Scientist: The target is a bacterial dihydrofolate reductase: MRKVKYTVASSLDNFIARPDGAVDWLLNDGTDYGMAEFFKTIDAVLLGRKTYEFALAHSPKPKQKSKGQKAKGKRTSGTGMKSYVFSRTMKAGTDEDVNIISDNAGEFVGNLKSEAGKDIWLMGGGELAKSLFAENLVDEIGLNIHPILLGTGIQLFPDIGVQIDLELIEYKSHPNGCVQVTYRVKI

The starting minibinder is: DYREEVLKAAVYFLEQGKIELAYIAVYKYLAEISEEDGEVDYDEYDEIIKEATKEYLERKKKRR

Predicted complex (target, then binder):
Amino acid sequence: MRKVKYTVASSLDNFIARPDGAVDWLLNDGTDYGMAEFFKTIDAVLLGRKTYEFALAHSPKPKQKSKGQKAKGKRTSGTGMKSYVFSRTMKAGTDEDVNIISDNAGEFVGNLKSEAGKDIWLMGGGELAKSLFAENLVDEIGLNIHPILLGTGIQLFPDIGVQIDLELIEYKSHPNGCVQVTYRVKI
Amino acid sequence: DYREEVLKAAVYFLEQGKIELAYIAVYKYLAEISEEDGEVDYDEYDEIIKEATKEYLERKKKRR
């Protein structure tokens, strides 16, 4: 089955953003956090409406063919990564690589995990993560723990209500004080 | 051109603290231009990310 990977940056005191959603505290100083290797493992991303809309407003539109076109037969997936946007208010997508999910997230993700493919990146928000943890659908937790106490904010693990045992499978520290950890969720 | 637009978008996302969106933008660009069914050139991925990060850091230094 495909793995759902909750992979996110956090503060040491388990927040993923300030209360207003700001992430100005993240260390972007040229450190290689291994994102290229991570992207080799996934072909799907789960995200919320706000993040999707921000990305859509500020990303260049894909060019399906340039002047020297390279059409090797019709391909419907030009990116190799599908986006699944969870929102009860958005209409069905206008992009072949974007799917709007407006109902039971757990049932949808459960079906997605049983399909053929690479692994699935749960990019956040906390409410989506809470829902998937409650249904035992998260398989790995990857954190880039920043050396900061935010004191308050949007919780990394909001109110999941159950004990979940973990097994450490990888860790790495960085000179900037970040510590990356990867845990497998135990059944 | 398209590469330059993606680089500008990546720098903008870095400035907004949206590091993951910068990475996704570069990944999607490389998958789009790939001749082989979405195979991404990860060496070029690393090069574009380094270039965007360098530009972001230069802009940050101007603020002192």

Colleague: Everything said here about structures and binding comes from computed predictions, not measurements.

Scientist: In the binder's first helix, Y12 hydrogen-bonds to and rests against target H58. In its second, Y27 lies against target F39 and M81. Is Y12->K/Y27->D predicted to weaken binding?

Colleague: Yes, it comes out weaker, so the starting design remains the parent. No reliable bound arrangement emerges. Both edits replace a ring with a charge, and aspartate probably suits that nonpolar target patch poorly, though either edit could be responsible.

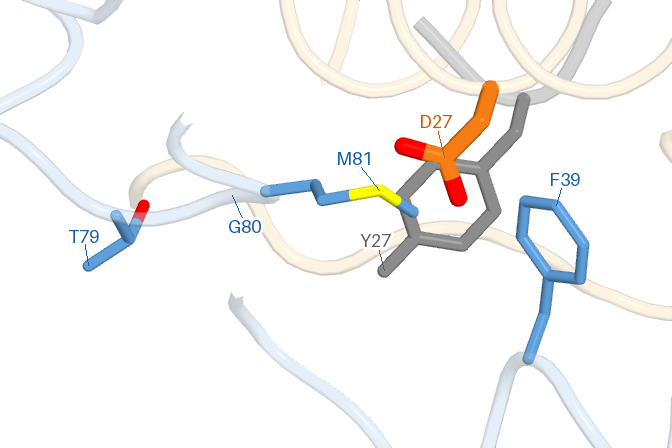
Y27->D near target F39 and M81, with the old side chain gray, the new one orange and target residues blue. Here and below, any dashes link polar atoms that lie close in one sampled model; the text goes by what most predictions agree on, which may be fewer bonds.

Scientist: Binder V6 touches target P60, L21 sits against target T51, F54 and A55, and D46 grazes target A36. What would you anticipate from V6->I/L21->A/D46->P?

Colleague: A large predicted decline, with no trustworthy placement on the target. Alanine may leave a gap where leucine fitted, and proline may disrupt the binder's third helix.

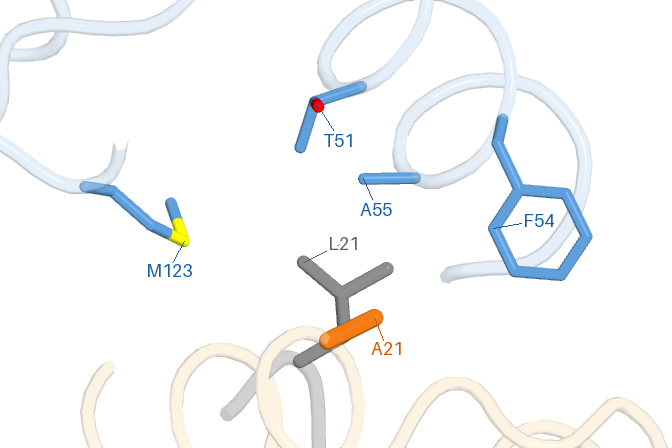
L21->A beside target T51, F54, A55 and M123.

Scientist: Binder Q16 leans on target F54, and I19 on target L26 and N28. Would Q16->R/I19->L be a predicted gain or loss?

Colleague: Neither, and the parent stays. Both new residues keep the same partners. Leucine resembles isoleucine, and arginine's long stem can presumably lie against a ring as glutamine's does.

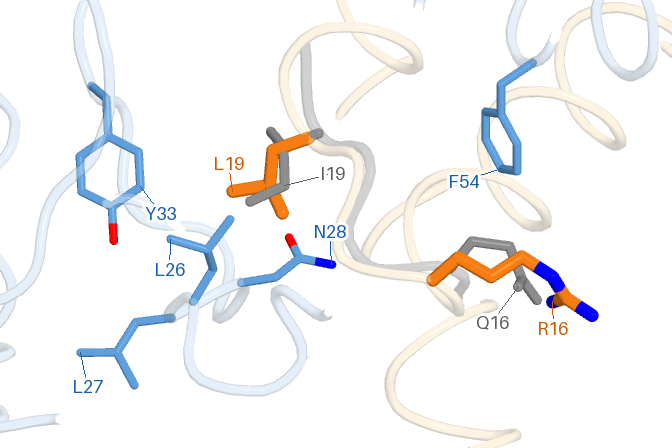
I19->L and Q16->R with target L26, N28 and F54.

Scientist: K18, in the loop after the binder's first helix, contacts target F54. Y45, in its third helix, covers target A36 and F39. Do the predictions favor K18->Q/Y45->H?

Colleague: Yes, by a wide margin, and this becomes the parent. Q18 reaches target V23 as well as F54, H45 keeps target F39, and binder L21 picks up target M123. Neutral glutamine may suit those nonpolar neighbors better than lysine, but the credit belongs to the pair of edits.

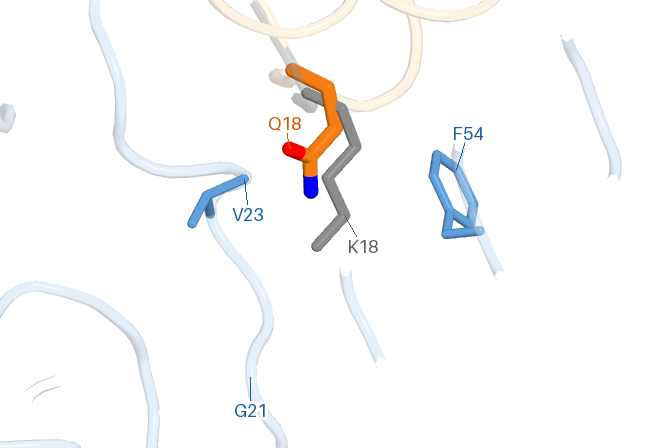
K18->Q next to target V23 and F54.

Scientist: Binder Y12 still bonds to target H58. In the second helix, E20 meets target M35 and W121, and I24 meets target F39, W121 and M123. Is Y12->F/E20->Y/I24->F expected to engage the target more strongly?

Colleague: No, less strongly. Y20 adds target V8 and F24 adds target V45 and M81, but F12 lacks the hydroxyl that bonded to H58. Binder K28 also loses its hydrogen bond to target S83. Those losses may outweigh the extra packing.

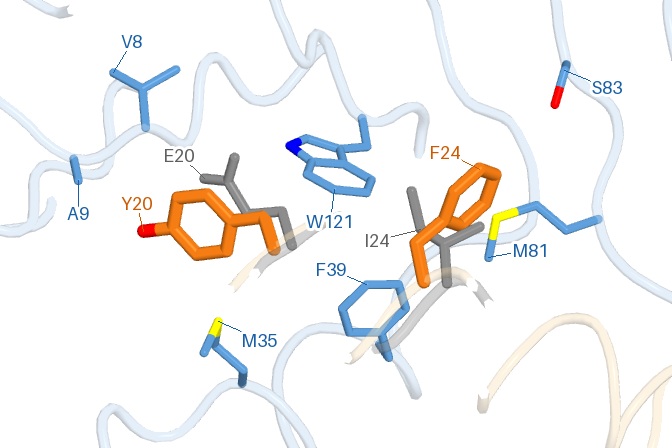
E20->Y and I24->F among target V8, M35, F39, M81 and W121.

Scientist: Binder Y27 spans target F39 and M81, D46 skims target A36, and L57 rests on target D29. Does Y27->A/D46->E/L57->D weaken the modelled binding?

Colleague: Yes, greatly. A27 retains only F39, and neither E46 nor D57 holds a lasting contact. Alanine seems too short to span the patch, and D57 may be repelled by the target's D29.

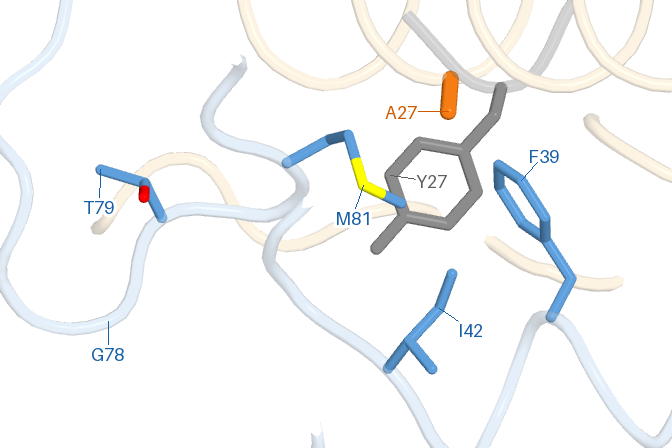
Y27->A near target F39 and M81.

Scientist: Binder Q18 touches target V23 and F54, I19 touches target N28, and L57 touches target D29. What would you expect from Q18->L/I19->R/L57->A?

Colleague: A steep predicted decline. R19 hydrogen-bonds to target N28 and the backbone of L27, yet L18 loses V23 and A57 loses D29. The new bonds may not repay the lost packing and the cost of taking arginine out of water.

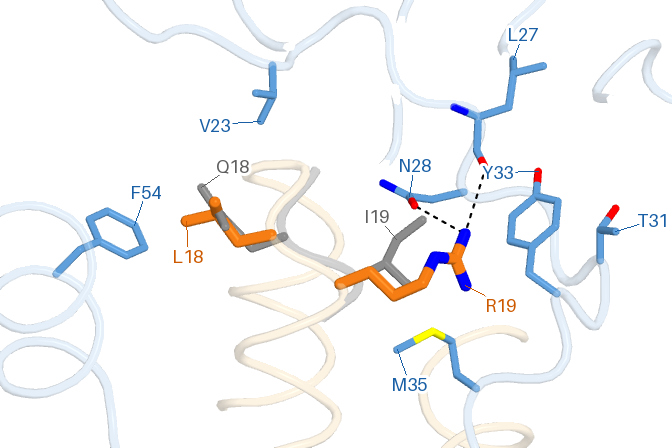
I19->R and Q18->L with target V23, L27, N28 and F54.

Scientist: Binder I24 nestles among target F39, W121 and M123, while E32 only brushes target P62 and K70. Is I24->F/E32->L a computed gain or loss?

Colleague: A large loss. The binder shifts on the target: F24 reaches V45 and M81 but leaves W121, and L32 settles on P62. Binder V6 comes off target P60, and K28 loses its bond to target S83. The ring may not fit in this setting, or removing the glutamate may be the trouble.

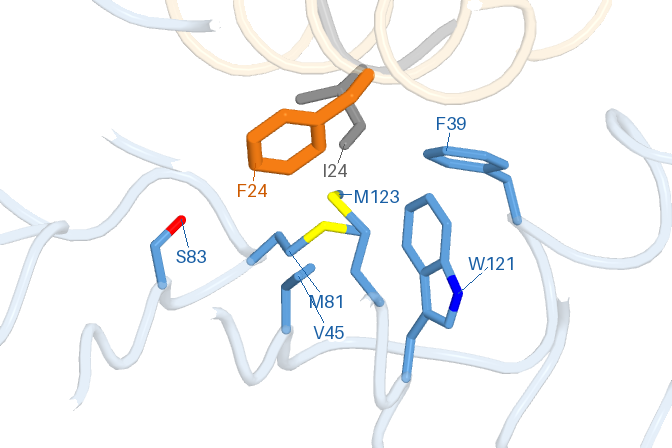
I24->F among target F39, V45, M81, W121 and M123.

Scientist: With binder Y27 on target F39 and M81, and E32 at the fringe of target P62 and K70, is Y27->S/E32->K predicted to be favorable?

Colleague: No, unfavorable. S27 gives up M81, and K32 lies against P62. Every smaller residue tried at binder position 27 comes in a poorer design, which suggests the ring matters. Lysine may also be unwelcome near the target's K70.

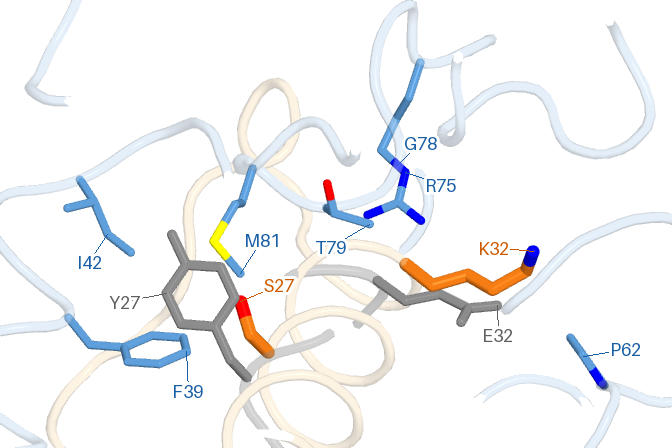
E32->K and Y27->S near target F39, P62 and M81.

Scientist: Binder Q16 contacts target F54, Y23 contacts target M35 and F39, and Y56 contacts target N28. Will Q16->H/Y23->M/Y56->L tighten the predicted binding?

Colleague: No, it stays about the same, and the parent is kept. H16 and M23 preserve their partners, while L56 hardly reaches N28. Flexible methionine apparently covers much the same nonpolar surface as the tyrosine.

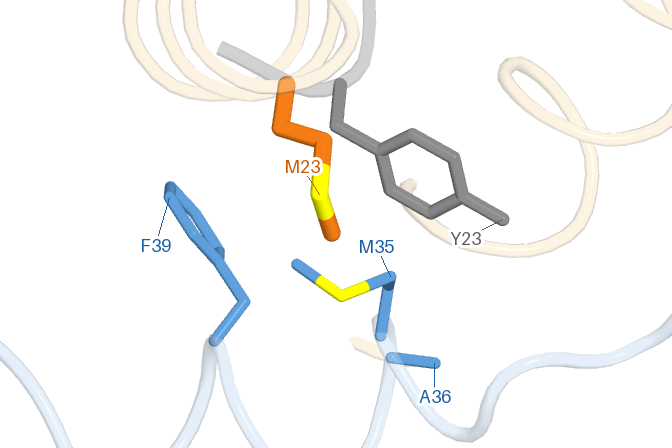
Y23->M against target M35, A36 and F39.

Scientist: Binder E5 touches target P60, F13 lies across target F54, A55 and H58, and I24 fits against target F39, W121 and M123. Is E5->K/F13->N/I24->A expected to make a weaker binder?

Colleague: Yes, much weaker, and no dependable complex is predicted. Shrinking F13 and I24 together probably strips hydrophobic support from both of the binder's first two helices.

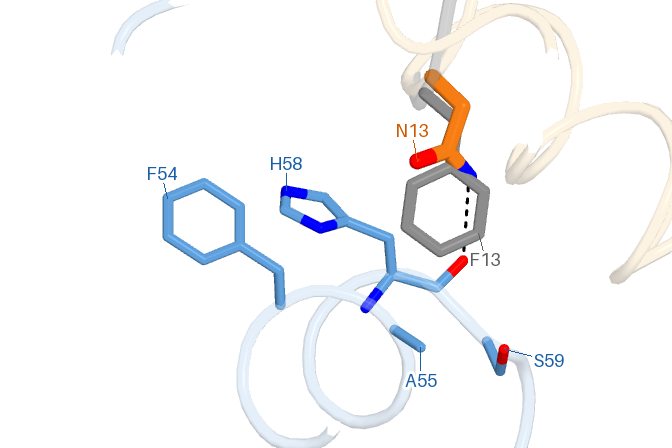
F13->N beside target F54, A55 and H58.

Scientist: Binder E5 sits on target P60, Q16 on target F54, and E20 on target M35 and W121. What do you anticipate for E5->D/Q16->E/E20->I?

Colleague: A sharp predicted decline. D5 forms a salt bridge with target K63, and E16 and I20 keep their partners. Elsewhere, binder L21, K28 and H45 lose target M123, S83 and F39, respectively. The contacts at the edited sites don't explain a drop this large.

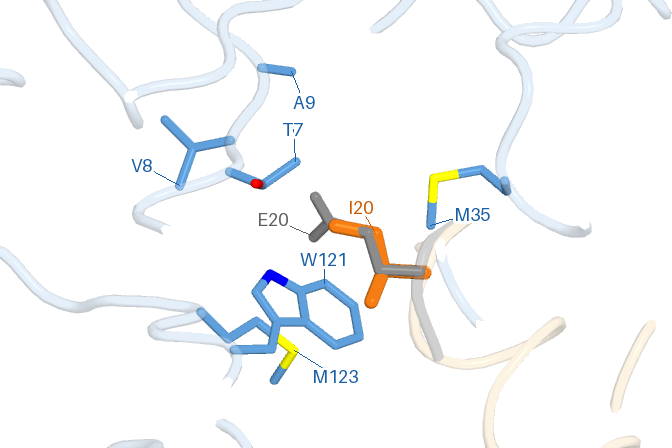
E20->I near target V8, M35 and W121.

Scientist: Binder L14 only grazes target N28, as A31 does target T79 and E32 does target P62 and K70. Would L14->M/A31->L/E32->I be a gain or a loss in the predictions?

Colleague: A loss. M14 remains marginal, L31 touches target G80 and makes a backbone hydrogen bond to target R75, and I32 meets P62. Meanwhile, binder K28 and Y42 lose hydrogen bonds to target S83 and K118. Each replacement of E32 accompanies a decline, hinting that its negative charge suits this lysine-rich stretch of the target.

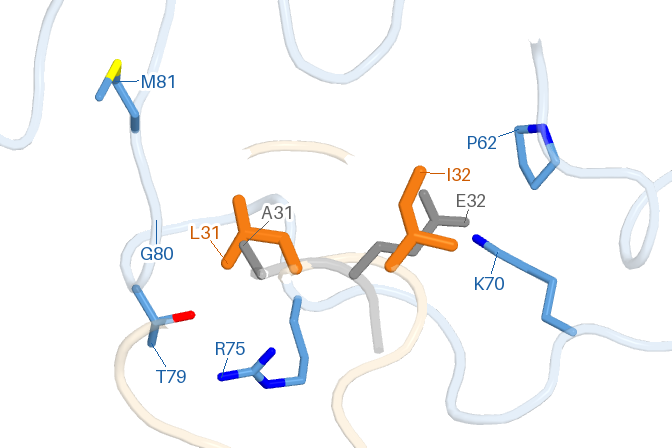
E32->I and A31->L near target P62, K70, R75 and G80.

Scientist: Binder Y2 rests on target P60, Y23 on target M35 and F39, and the loop residue G38 just reaches target T79. Is Y2->V/Y23->L/G38->Y favorable in the model?

Colleague: No, strongly unfavorable, with no convincing bound position. The binder's loop may need glycine's flexibility or small size, and valine offers the target's proline less surface than tyrosine. Neither explanation is isolated.

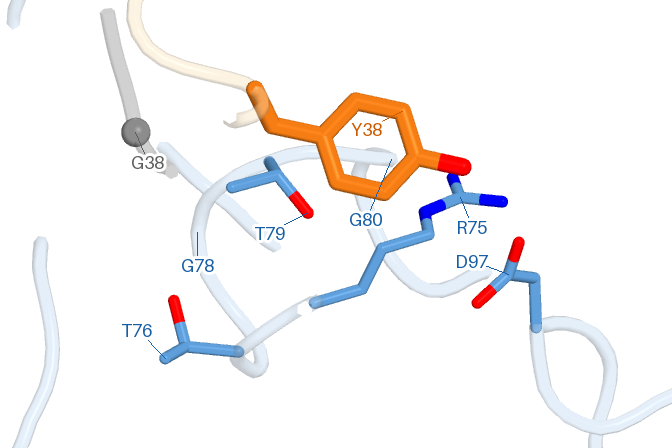
G38->Y laid onto the parent's pose, near target R75, T79 and G80.

Scientist: Binder E5 contacts target P60, F13 contacts target F54, A55 and H58, and L21 contacts target F54, A55 and M123. Is E5->M/F13->H/L21->S predicted to grip more strongly?

Colleague: No, less strongly. H13 hydrogen-bonds to target S59 and S21 to the backbone of target A55, but their former packing is gone. M5 has no stable partner, binder Y2 and V6 leave P60, and Y12 loses its bond to H58. Polar bonds seem a poor substitute for covering this hydrophobic surface.

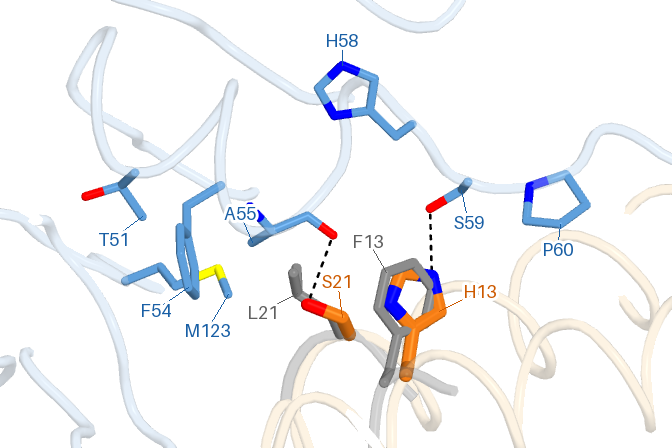
F13->H and L21->S around target F54, A55, H58 and S59.

Scientist: Binder A25 has no lasting target contact, Y42 lies on target K40 and hydrogen-bonds to target K118, and D46 skims target A36. Does A25->E/Y42->S/D46->R weaken the predicted binding?

Colleague: No, it strengthens it, giving a new parent. E25 hydrogen-bonds to target S59 and touches P60, S42 bonds to the backbone of A36, and R46 forms salt bridges with target D32 and E37. A positive charge plausibly suits that acidic patch better than aspartate, though all three edits may contribute.

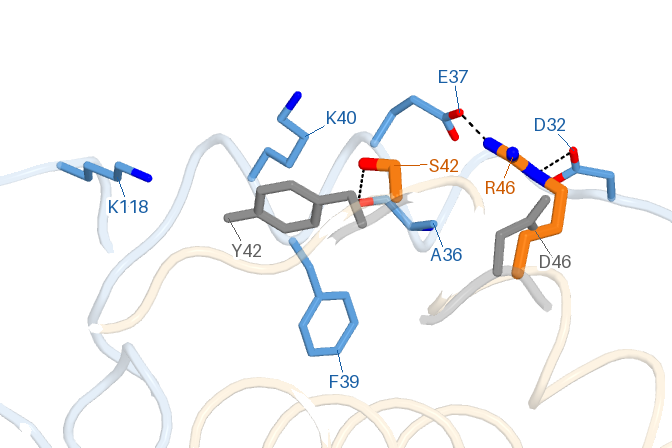
Y42->S and D46->R near target D32, A36, E37 and K40.

Scientist: In this parent, E20 meets target M35 and W121, and I24 meets target F39, W121 and M123. Binder A31 touches target T79, with a backbone bond to target R75. What would you expect from E20->Y/I24->F/A31->L?

Colleague: A predicted improvement, and it becomes the parent. Y20 adds target V8 and Y33, F24 adds target V45 and M81 while keeping W121, and L31 lies on T79 and M81. The larger side chains seem to fill out the hydrophobic surface. All three edits appeared earlier in poorer designs, so context probably matters: this time the binder keeps Y12 and E32 and carries E25, S42 and R46.

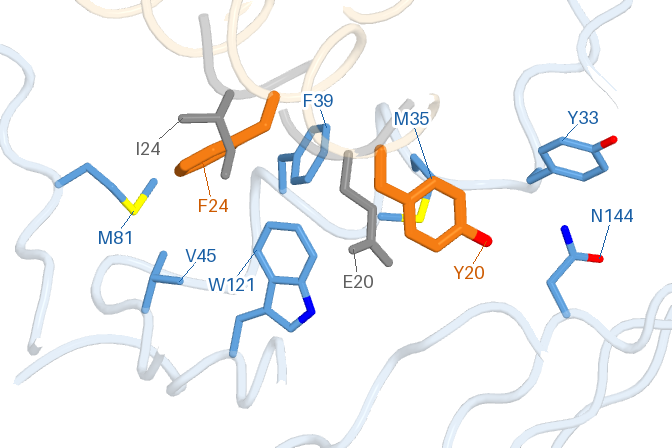
E20->Y and I24->F among target Y33, M35, F39, V45, M81 and W121.

Scientist: Now binder Y20 contacts target V8, Y33, M35 and W121, S42 hydrogen-bonds to target E37 and K40, and R46 pairs with target D32. Would Y20->E/S42->Y/R46->K be a predicted gain or loss?

Colleague: A loss, so the parent stands. E20 gives up V8 and Y33, Y42 rests on target A36 and K40 without serine's hydrogen bonds, and K46 scarcely reaches D32. The decline probably reflects some mix of lost packing and lost polar contacts.

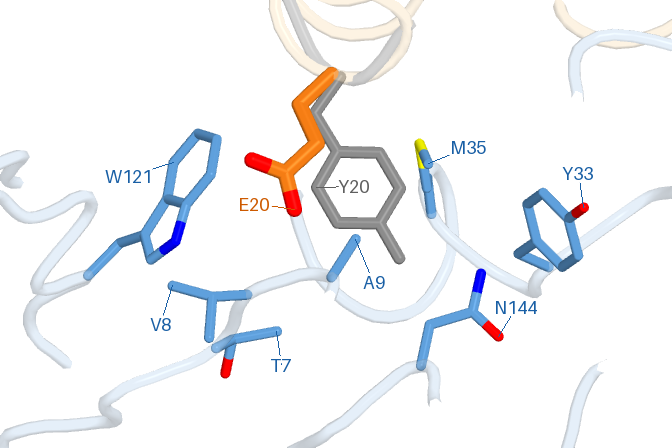
Y20->E near target V8, Y33, M35 and W121.

Scientist: Which design is best overall?

Colleague: The one carrying K18->Q/Y45->H, A25->E/Y42->S/D46->R and E20->Y/I24->F/A31->L. It is predicted to bind far better than the start, with a confidently modelled interface.

Its sequence is: DYREEVLKAAVYFLEQGQIYLAYFEVYKYLLEISEEDGEVDSDEHREIIKEATKEYLERKKKRR

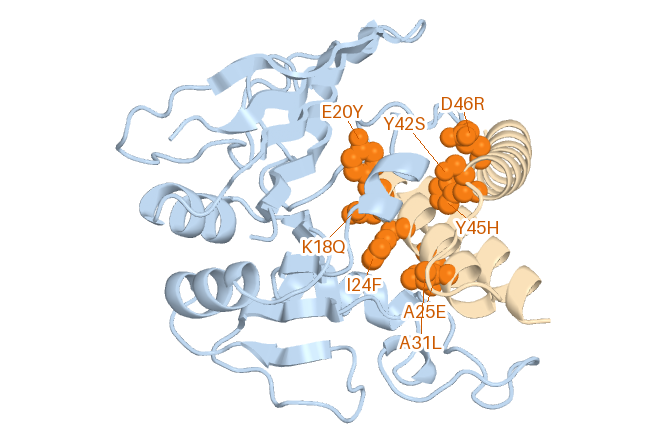
The final complex, with the target pale blue, the binder pale orange and side chains that differ from the start as orange spheres.

Scientist: What does this target want from a binder?

Colleague: The predictions favor broad nonpolar coverage of two regions. Binder F13 and L21 cover the area around target F54, with neutral Q18 alongside and Y12 bonding to target H58. Binder Y20, Y23, F24, Y27 and L31 cover the surface formed by target M35, F39, M81 and W121, though the rings at 20 and 24 are favored only in the right company.

Around the edges, they favor binder Y2 on target P60, E25 bonding to target S59, a small polar residue at 42, and R46 facing target D32. Binder positions 16, 19 and 23 tolerate some substitution.

They disfavor designs that shrink binder positions 13, 21, 24 or 27, replace E32 or L57, or put proline in the third helix or bulk at G38. These lessons come from combined edits, so each is an inference. Above all, the predictions favor hydrogen bonds and salt bridges that add to the hydrophobic packing over those that replace it.